A phenylalanine on one of the target's helices marks this binding site, with the edge of a β-sheet running beside it and charged residues farther along the helix. The target is the putative N-acetyltransferase YjcF from Planctomycetes bacterium Pan216, and the binder is a 68-residue minibinder. Every structure and outcome here comes from computation, not from measurement.

Target sequence: MLKGMNTLTLEWIDRPECLRHALAIRREVFIAEQAVPEEIEIDEHDAAPLTSSRVRHALASILGNPAGTARMLLPSDQDQLVRVGRVAVRQPHRGQGLGTALMRFAQDEARGLGYSGVTVAAQVIVRDFYERLGYVPRGEVFVEADIDHLWMDLRFDGDRGSRE

Starting binder: QLLKDLDPDAETQFDLEDPEEARELAREARRRGLRVRVKTHYNLEDGSQIIEITISPNPGGYRPYRPR

This is the structural model for those sequences.
Amino acid sequence: MLKGMNTLTLEWIDRPECLRHALAIRREVFIAEQAVPEEIEIDEHDAAPLTSSRVRHALASILGNPAGTARMLLPSDQDQLVRVGRVAVRQPHRGQGLGTALMRFAQDEARGLGYSGVTVAAQVIVRDFYERLGYVPRGEVFVEADIDHLWMDLRFDGDRGSRE
Amino acid sequence: QLLKDLDPDAETQFDLEDPEEARELAREARRRGLRVRVKTHYNLEDGSQIIEITISPNPGGYRPYRPR
Repeated sequence: MLKGMNTLTLEWIDRPECLRHALAIRREVFIAEQAVPEEIEIDEHDAAPLTSSRVRHALASILGNPAGTARMLLPSDQDQLVRVGRVAVRQPHRGQGLGTALMRFAQDEARGLGYSGVTVAAQVIVRDFYERLGYVPRGEVFVEADIDHLWMDLRFDGDRGSRE
Repeated sequence: QLLKDLDPDAETQFDLEDPEEARELAREARRRGLRVRVKTHYNLEDGSQIIEITISPNPGGYRPYRPR
């Protein structure tokens, strides 16, 4: 416990109360601010994630206060890429690198679990954010929910990172 | 190494600075069938990082599913 420290904490959610915080952040950011319909924002991966081997939810907290979240979908085939999405940071905490920290937290977990990398279905308008993290576009722009999207991939080279 | 004297009936916490060491600890604990919880803490004043690995015996509640 780092109680005496002025900290940003990132964790994979394993208790229902923390999941409720993560979903509240998504409702605030996507539904309230961005007017995403609830039936699109909340999907089957949110129904019983704590009993699933295929879904992980991350919570970012600043000084113990929930501040951001991300969701990671784990394919059964480790030769595939994990899918990260639903990245949300509460308005008072934006501009402080929490989105980057959440993505790196997910990337570290995917690497530790033996996956080949991470993929995102990024809105084209936020392409630069993912490119700064080393993600590379794949395929053509596609439309989902009337918004332009692009798959972007980060492939790991850590297990083969030796130059020798 | 870190797991040599582990009490299999208790919850044990390790605080590590090296992400590669943390991943290896977590992987080995999972291979032993233990519950692993990962939290990463960043000190906002100096930018230092601590990776908190909590290892515990058979869980009484939810845990991540292991691949078959």

The binder's second strand pairs with the target's strand around L8 and L10, and its T40 rests on that phenylalanine, F105. Its first helix faces target D108, E109, R111 and G112. Each candidate is made from the current lead, initially the starting binder, and compared with it. All swaps are in the binder.

## Candidate 1

What does Q13Y+L44K+Y65N do? Binder L44, in the loop after the second strand, makes a backbone hydrogen bond with target N6 and packs against N6 and L8. Q13, in the first strand, has no steady contact, and loop residue Y65 grazes target S52.

Prediction: The candidate ranks worse, and the model cannot place it reliably. A charged lysine may be a poor neighbor for target L8, but the three swaps cannot be separated.

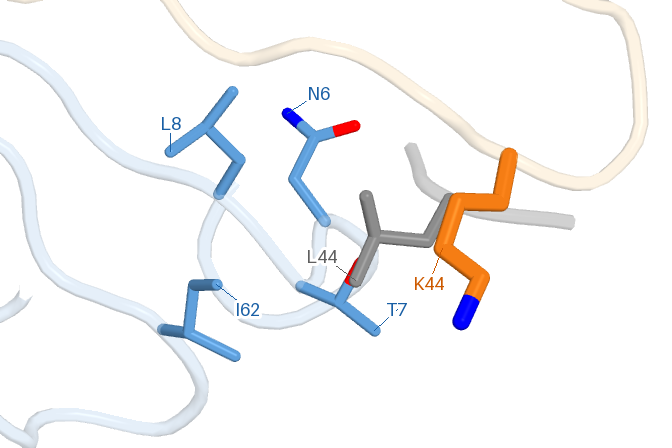
L44K beside target N6, T7, L8 and I62, with the old side chain in gray, the new one in orange and target residues in blue. In every panel, a dashed line is a polar contact in that particular model; the text goes by what most predictions agree on, which may be fewer bonds.

## Candidate 2

What happens with L44T alone, which replaces the leucine lying against target N6 and L8?

Prediction: The modelled interface deteriorates, and no dependable pose emerges. Threonine is shorter, more polar and branched next to the backbone, so it probably cannot cover L8 as leucine does.

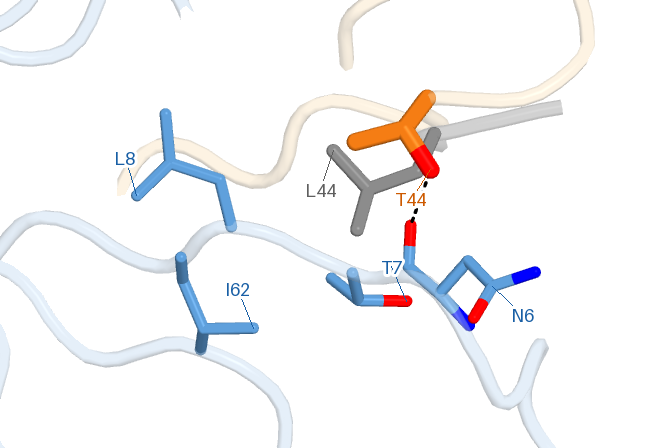
L44T with target N6, T7, L8 and I62.

## Candidate 3

Binder K39, in the second strand, packs against target E11. How does the charge reversal K39E fare?

Prediction: It is inferior by the score, and its position on the target becomes uncertain. The swap would set two negative side chains together, so repulsion is a likely cause, along with the loss of lysine's packing.

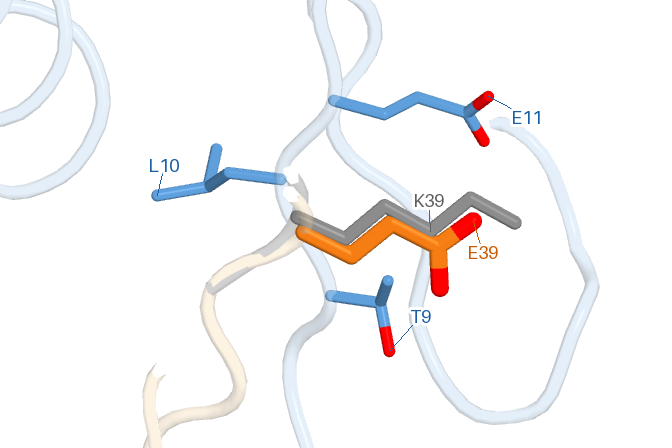
K39E with target T9, L10 and E11.

## Candidate 4

Binder R63 sits in a loop without lasting target contact. What is the effect of R63H?

Prediction: The ranking is about the same, and the current lead stays. The pose shifts, but histidine finds no steady partner either, which suggests that this position contributes little.

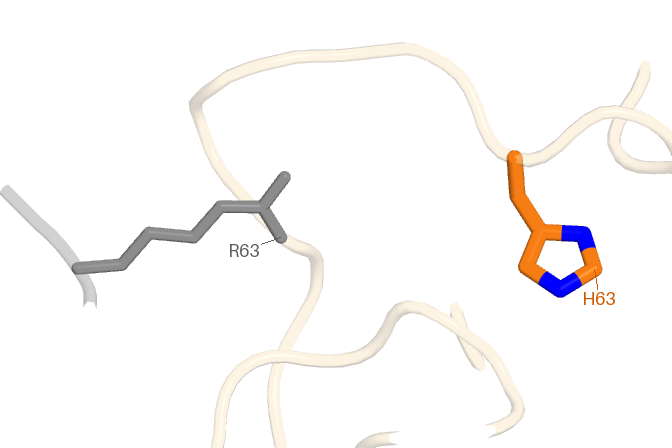
R63H, with the old binder laid onto the new pose and no target residue near enough to draw.

## Candidate 5

What comes of R30F+K39G+Y42R? In the binder's first helix, R30 forms a salt bridge with target E109 and lies near the like-charged R56. K39 leans on target E11. Y42, in the second strand, shares a backbone hydrogen bond with target L8 and packs on L8 and L10.

Prediction: This combination ranks worse and has no trustworthy placement. It removes a salt bridge, strips a side chain from the pairing strand and brings a charge toward two leucines. Any of these could be responsible.

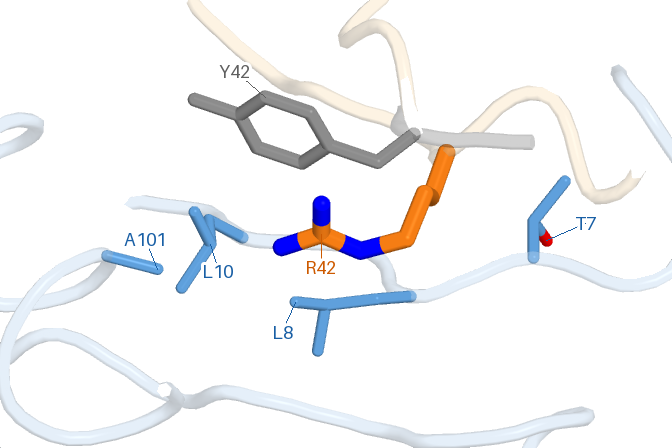
Y42R, with the variant laid onto the earlier design's pose, near target T7, L8, L10 and A101.

## Candidate 6

How does L44V+I50L+R63E compare? Of these binder residues, only L44 touches the target steadily, at N6 and L8. I50 is in the third strand and R63 is in a loop.

Prediction: The modelled interface deteriorates, leaving the arrangement of the two chains in doubt. Valine is nonpolar but may be too short to stand in for leucine, although the other swaps could also contribute.

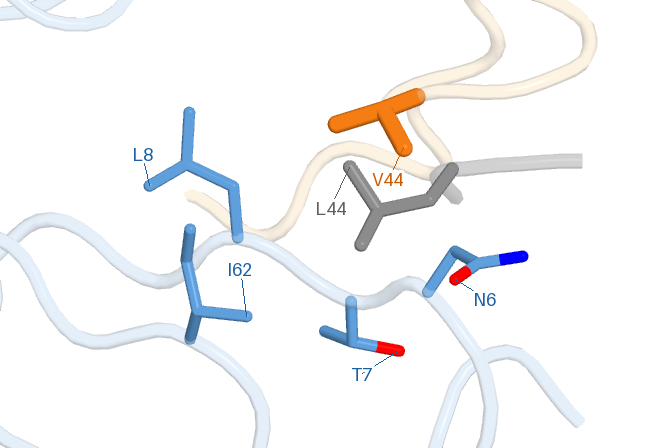
L44V with target N6, T7, L8 and I62.

## Candidate 7

What does Q13M do at a first-strand position that makes no steady contact with the target?

Prediction: The score is essentially unchanged, so the swap is not kept. Methionine also stays unengaged. The pose shifts and binder E45 comes to rest on target N6, without evident benefit.

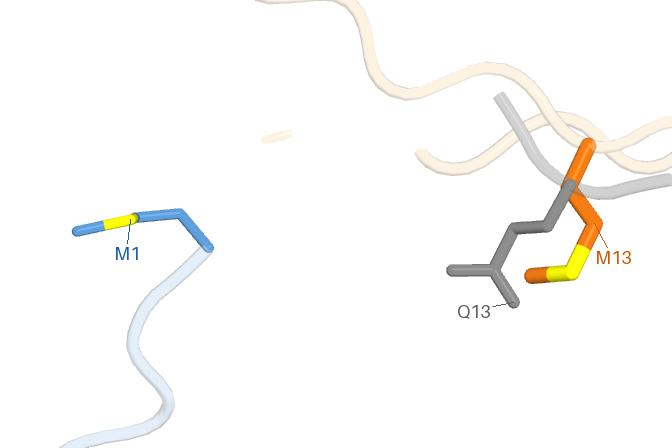
Q13M with target M1.

## Candidate 8

Binder R35, in the second strand, forms a salt bridge with target D14. What follows from R35N?

Prediction: The candidate ties with the current lead, which remains in place. Asparagine loses the bridge and gains nothing steady. The charge pair seems to be worth little, as is often true when water can compete for both partners.

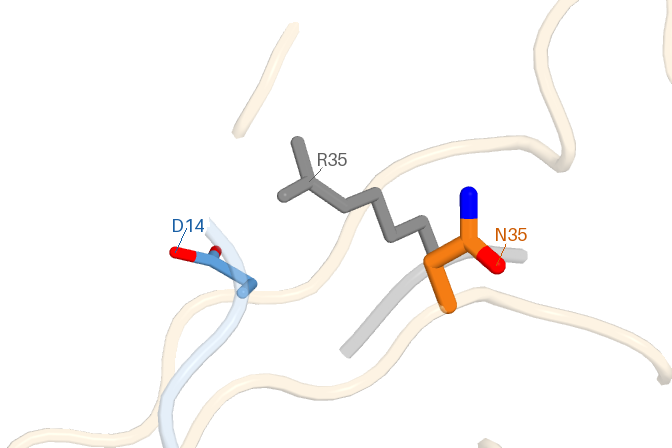
R35N with target D14.

## Candidate 9

What happens when L44P puts proline where leucine packs on target N6 and L8 and hydrogen-bonds to the N6 backbone?

Prediction: The result is inferior by the score, with no reliable pose. Like threonine, proline probably fails to reproduce leucine's packing. It also restricts the loop and lacks an amide hydrogen, which may disturb the backbone pairing.

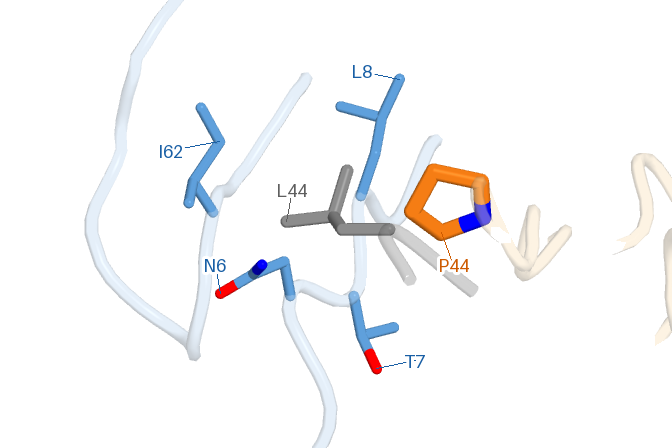
L44P with target N6, T7, L8 and I62.

## Candidate 10

Binder R23, in the first helix, forms a salt bridge with target D108 and packs on R111 and G112, close to R111's positive charge. How does R23H fare?

Prediction: It ranks about level and is not carried forward. Histidine keeps the packing on R111 and G112 and hydrogen-bonds to the G112 backbone. That bond and relief from repulsion plausibly offset the lost salt bridge.

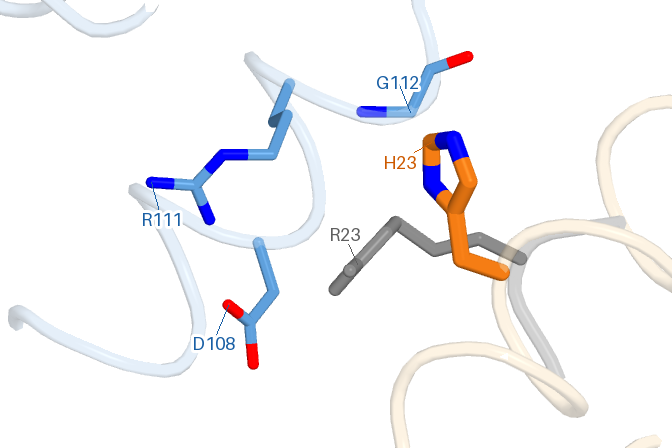
R23H with target D108, R111 and G112.

## Candidate 11

What is the effect of L44Y+E52S+R63L? Binder L44 lies against target N6 and L8, while third-strand E52 and loop residue R63 have no regular partners on the target.

Prediction: The candidate ranks worse, and the model settles on no convincing complex. Tyrosine's large ring may not fit where leucine does, though the accompanying swaps leave the cause open.

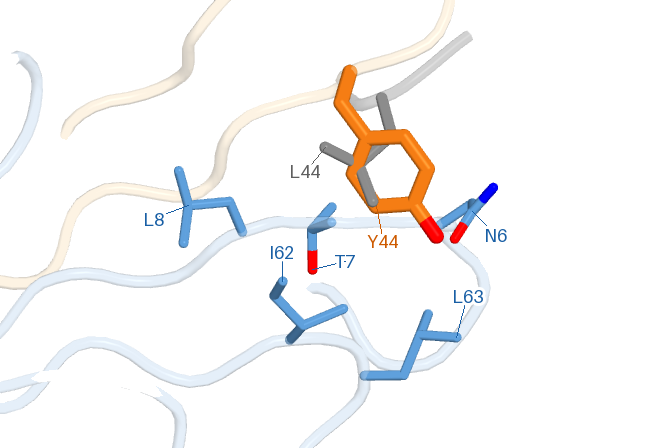
L44Y, with the variant laid onto the earlier design's pose, near target N6, T7, L8, I62 and L63.

## Candidate 12

L44Q exchanges the leucine on target N6 and L8 for a polar side chain of similar size. What results?

Prediction: The modelled interface deteriorates and the pose is uncertain. Glutamine has the reach but offers an amide to nonpolar L8. Together with the other swaps here, this suggests that both leucine's shape and its hydrophobicity matter.

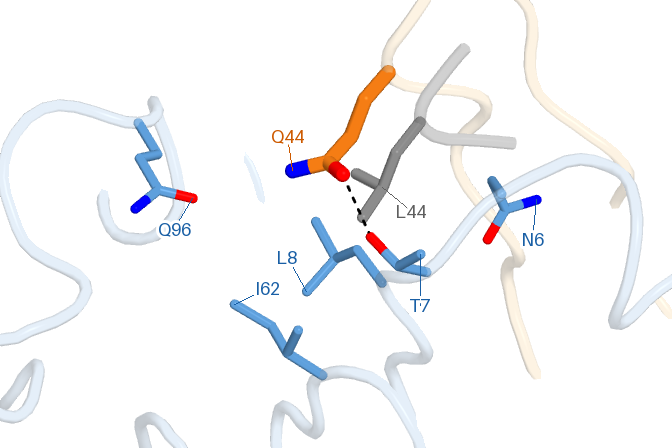
L44Q with target N6, T7, L8, I62 and Q96.

## Candidate 13

Binder H41, in the second strand, hydrogen-bonds to target T9 and packs against it. What does H41I change?

Prediction: By the score there is little difference, and the current lead stands. The pose shifts, and isoleucine packs on target L2 and T7 instead. New packing appears to compensate for the lost T9 contacts.

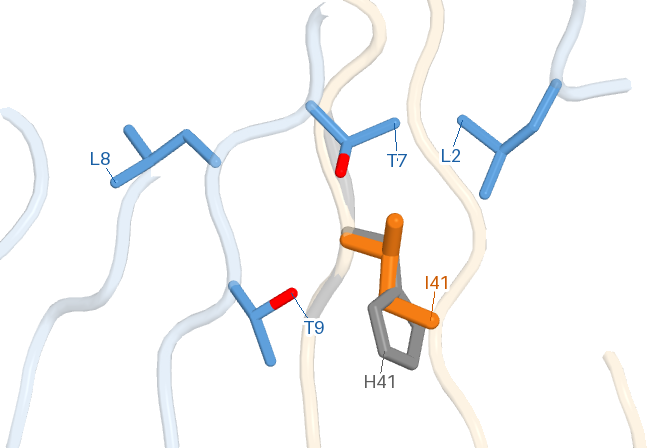
H41I with target L2, T7, L8 and T9.

## Candidate 14

How does Y42I fare, given that the tyrosine pairs with the backbone of target L8 and packs on L8 and L10?

Prediction: It ranks better and becomes the current lead. Isoleucine keeps the backbone bond and the packing on L8, while binder T40 now packs on L10. A compact, nonpolar side chain that favors strands may let the two chains sit together more closely.

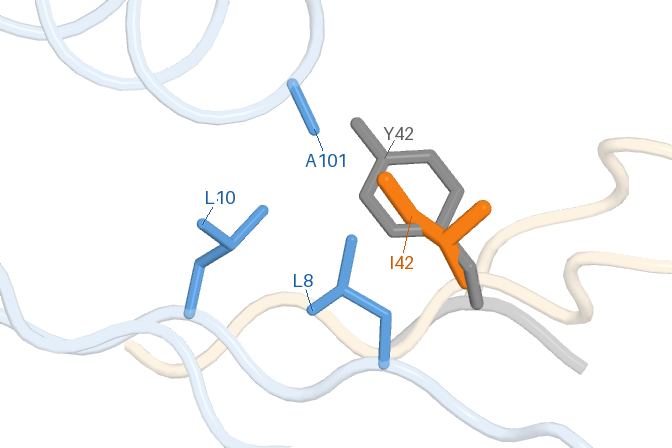
Y42I with target L8, L10 and A101.

## Candidate 15

What does R23W do? The binder's arginine bridges to target D108, lies against R111 and G112, and brings its positive charge near that of R111.

Prediction: The modelled interface improves greatly, and this candidate takes over as the current lead, carrying Y42I with it. Tryptophan packs on D108 and R111, and binder R27 now rests on G112. A broad, uncharged ring probably suits R111's long side chain well. Histidine also removes the repulsion yet brings no gain, so the larger surface is the likelier explanation.

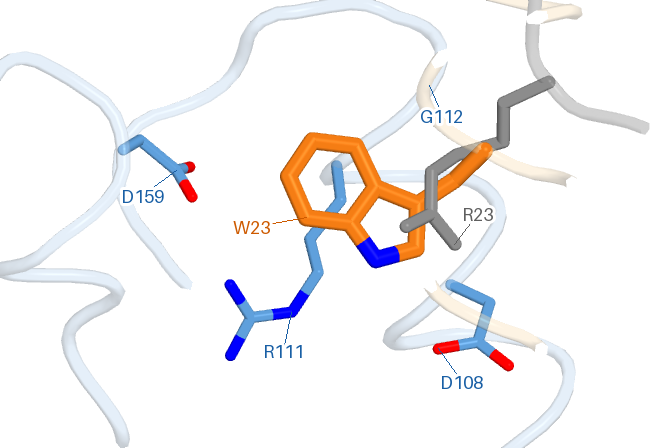
R23W with target D108, R111, G112 and D159.

## Candidate 16

What comes of R27Y+T40A+H41F? Binder R27, in the first helix, packs on target G112. T40 has a backbone hydrogen bond with target L10 and packs on L10 and F105, and H41 touches and hydrogen-bonds to target T9.

Prediction: The candidate is superior by the score, and all three swaps enter the current lead. Y27 packs on target G112, G114 and R160 and makes a backbone hydrogen bond with G112. A40 keeps threonine's contacts, F41 packs on target T7 and T9, and binder W23 now reaches target R160. Glycines leave room for a ring to lie close to the backbone, which may favor tyrosine, but no swap can be credited individually.

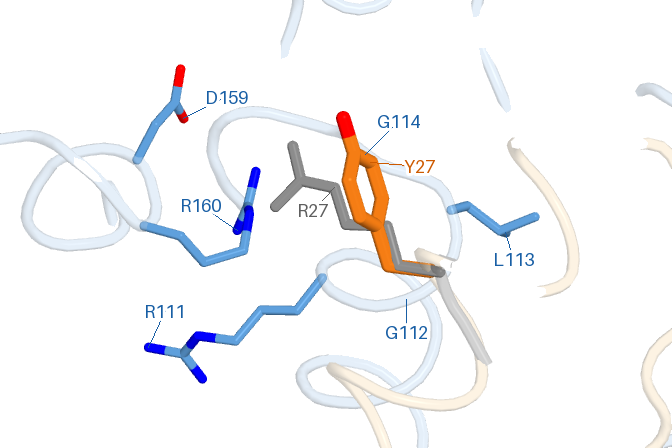
R27Y with target R111, G112, L113, G114, D159 and R160.

## Candidate 17

How does A26T+N58A+Y65V compare? Binder A26, in the first helix, only brushes target G112, and loop residues N58 and Y65 have no steady contact in the current lead.

Prediction: The ranking hardly moves, and none of the swaps is kept. T26 still just brushes G112 and the loop positions remain unengaged, so the interface seems largely untouched.

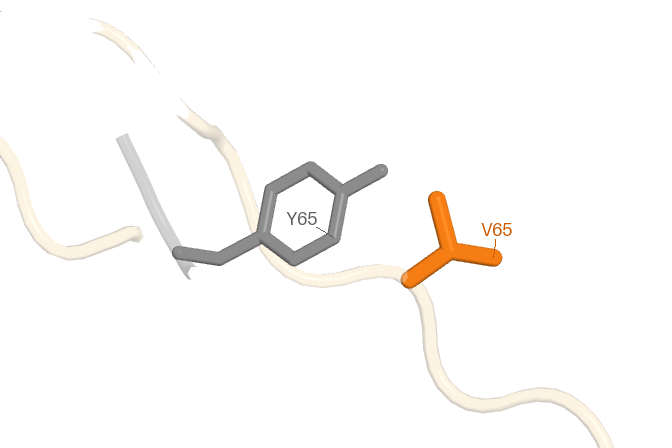
Y65V, with the old binder laid onto the new pose and no target residue within drawing range.

## Candidate 18

What happens with R30F alone? In the current lead, binder R30 forms a salt bridge with target E109, hydrogen-bonds to the G112 backbone and packs on L113, while lying near positively charged R56.

Prediction: It ranks far worse and is dropped. Phenylalanine only skims L113. Binder Y27 loses its bond to G112 and its packing on G114, and W23 loses R160. A new salt bridge between binder D15 and target K3 does not make up for this. Arginine's polar contacts probably hold the helix in position for its aromatic neighbors.

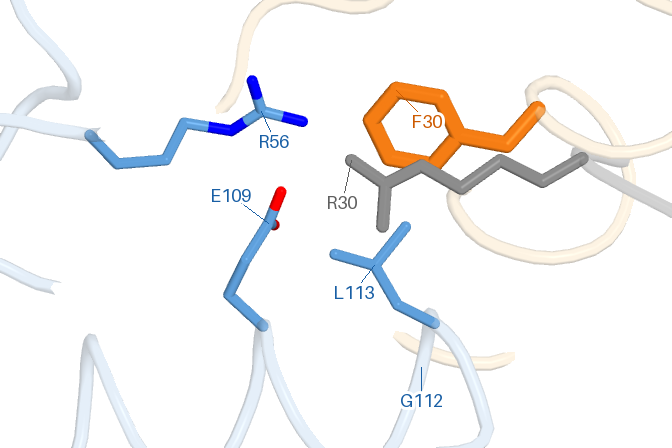
R30F with target R56, E109, G112 and L113.

## What this target asks of a binder

The best design overall is candidate 16, carrying R23W+R27Y+T40A+H41F+Y42I. It ranks far better than the starting binder, and its interface is predicted with confidence.

Final binder: QLLKDLDPDAETQFDLEDPEEAWELAYEARRRGLRVRVKAFINLEDGSQIIEITISPNPGGYRPYRPR

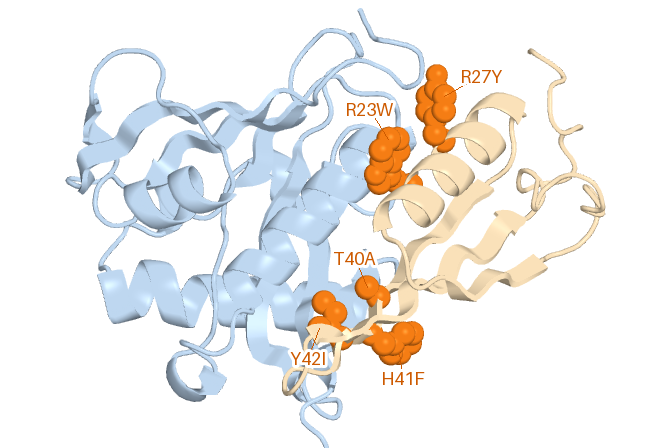
The whole final complex, with the target in pale blue, the binder in pale orange and side chains that differ from the start as orange spheres.

Along the strand, the predictions favor backbone pairing of binder positions 40, 42 and 44 with target L10, L8 and N6, supported by nonpolar side chains. Alanine suffices at 40 against L10 and F105, and isoleucine is preferred to tyrosine at 42. Position 44 calls for leucine, which finally packs on N6, L8 and I62; every candidate that replaces it ranks worse. Position 41 accepts several side chains near target T7 and T9, while position 39 favors lysine over glutamate beside target E11.

On the binder's helix, the predictions favor a large aromatic at 23 against target D108, R111 and R160, and arginine at 30 to engage E109 and the G112 backbone. Tyrosine at 27 fits over G112 and G114, though it is tested only alongside other swaps.

The changes to avoid are replacing L44, placing an acid at 39 and trading R30 for a nonpolar ring. Salt bridges differ in predicted value: those to target D14 and D108 can be given up, whereas the arginine that meets E109 is worth keeping.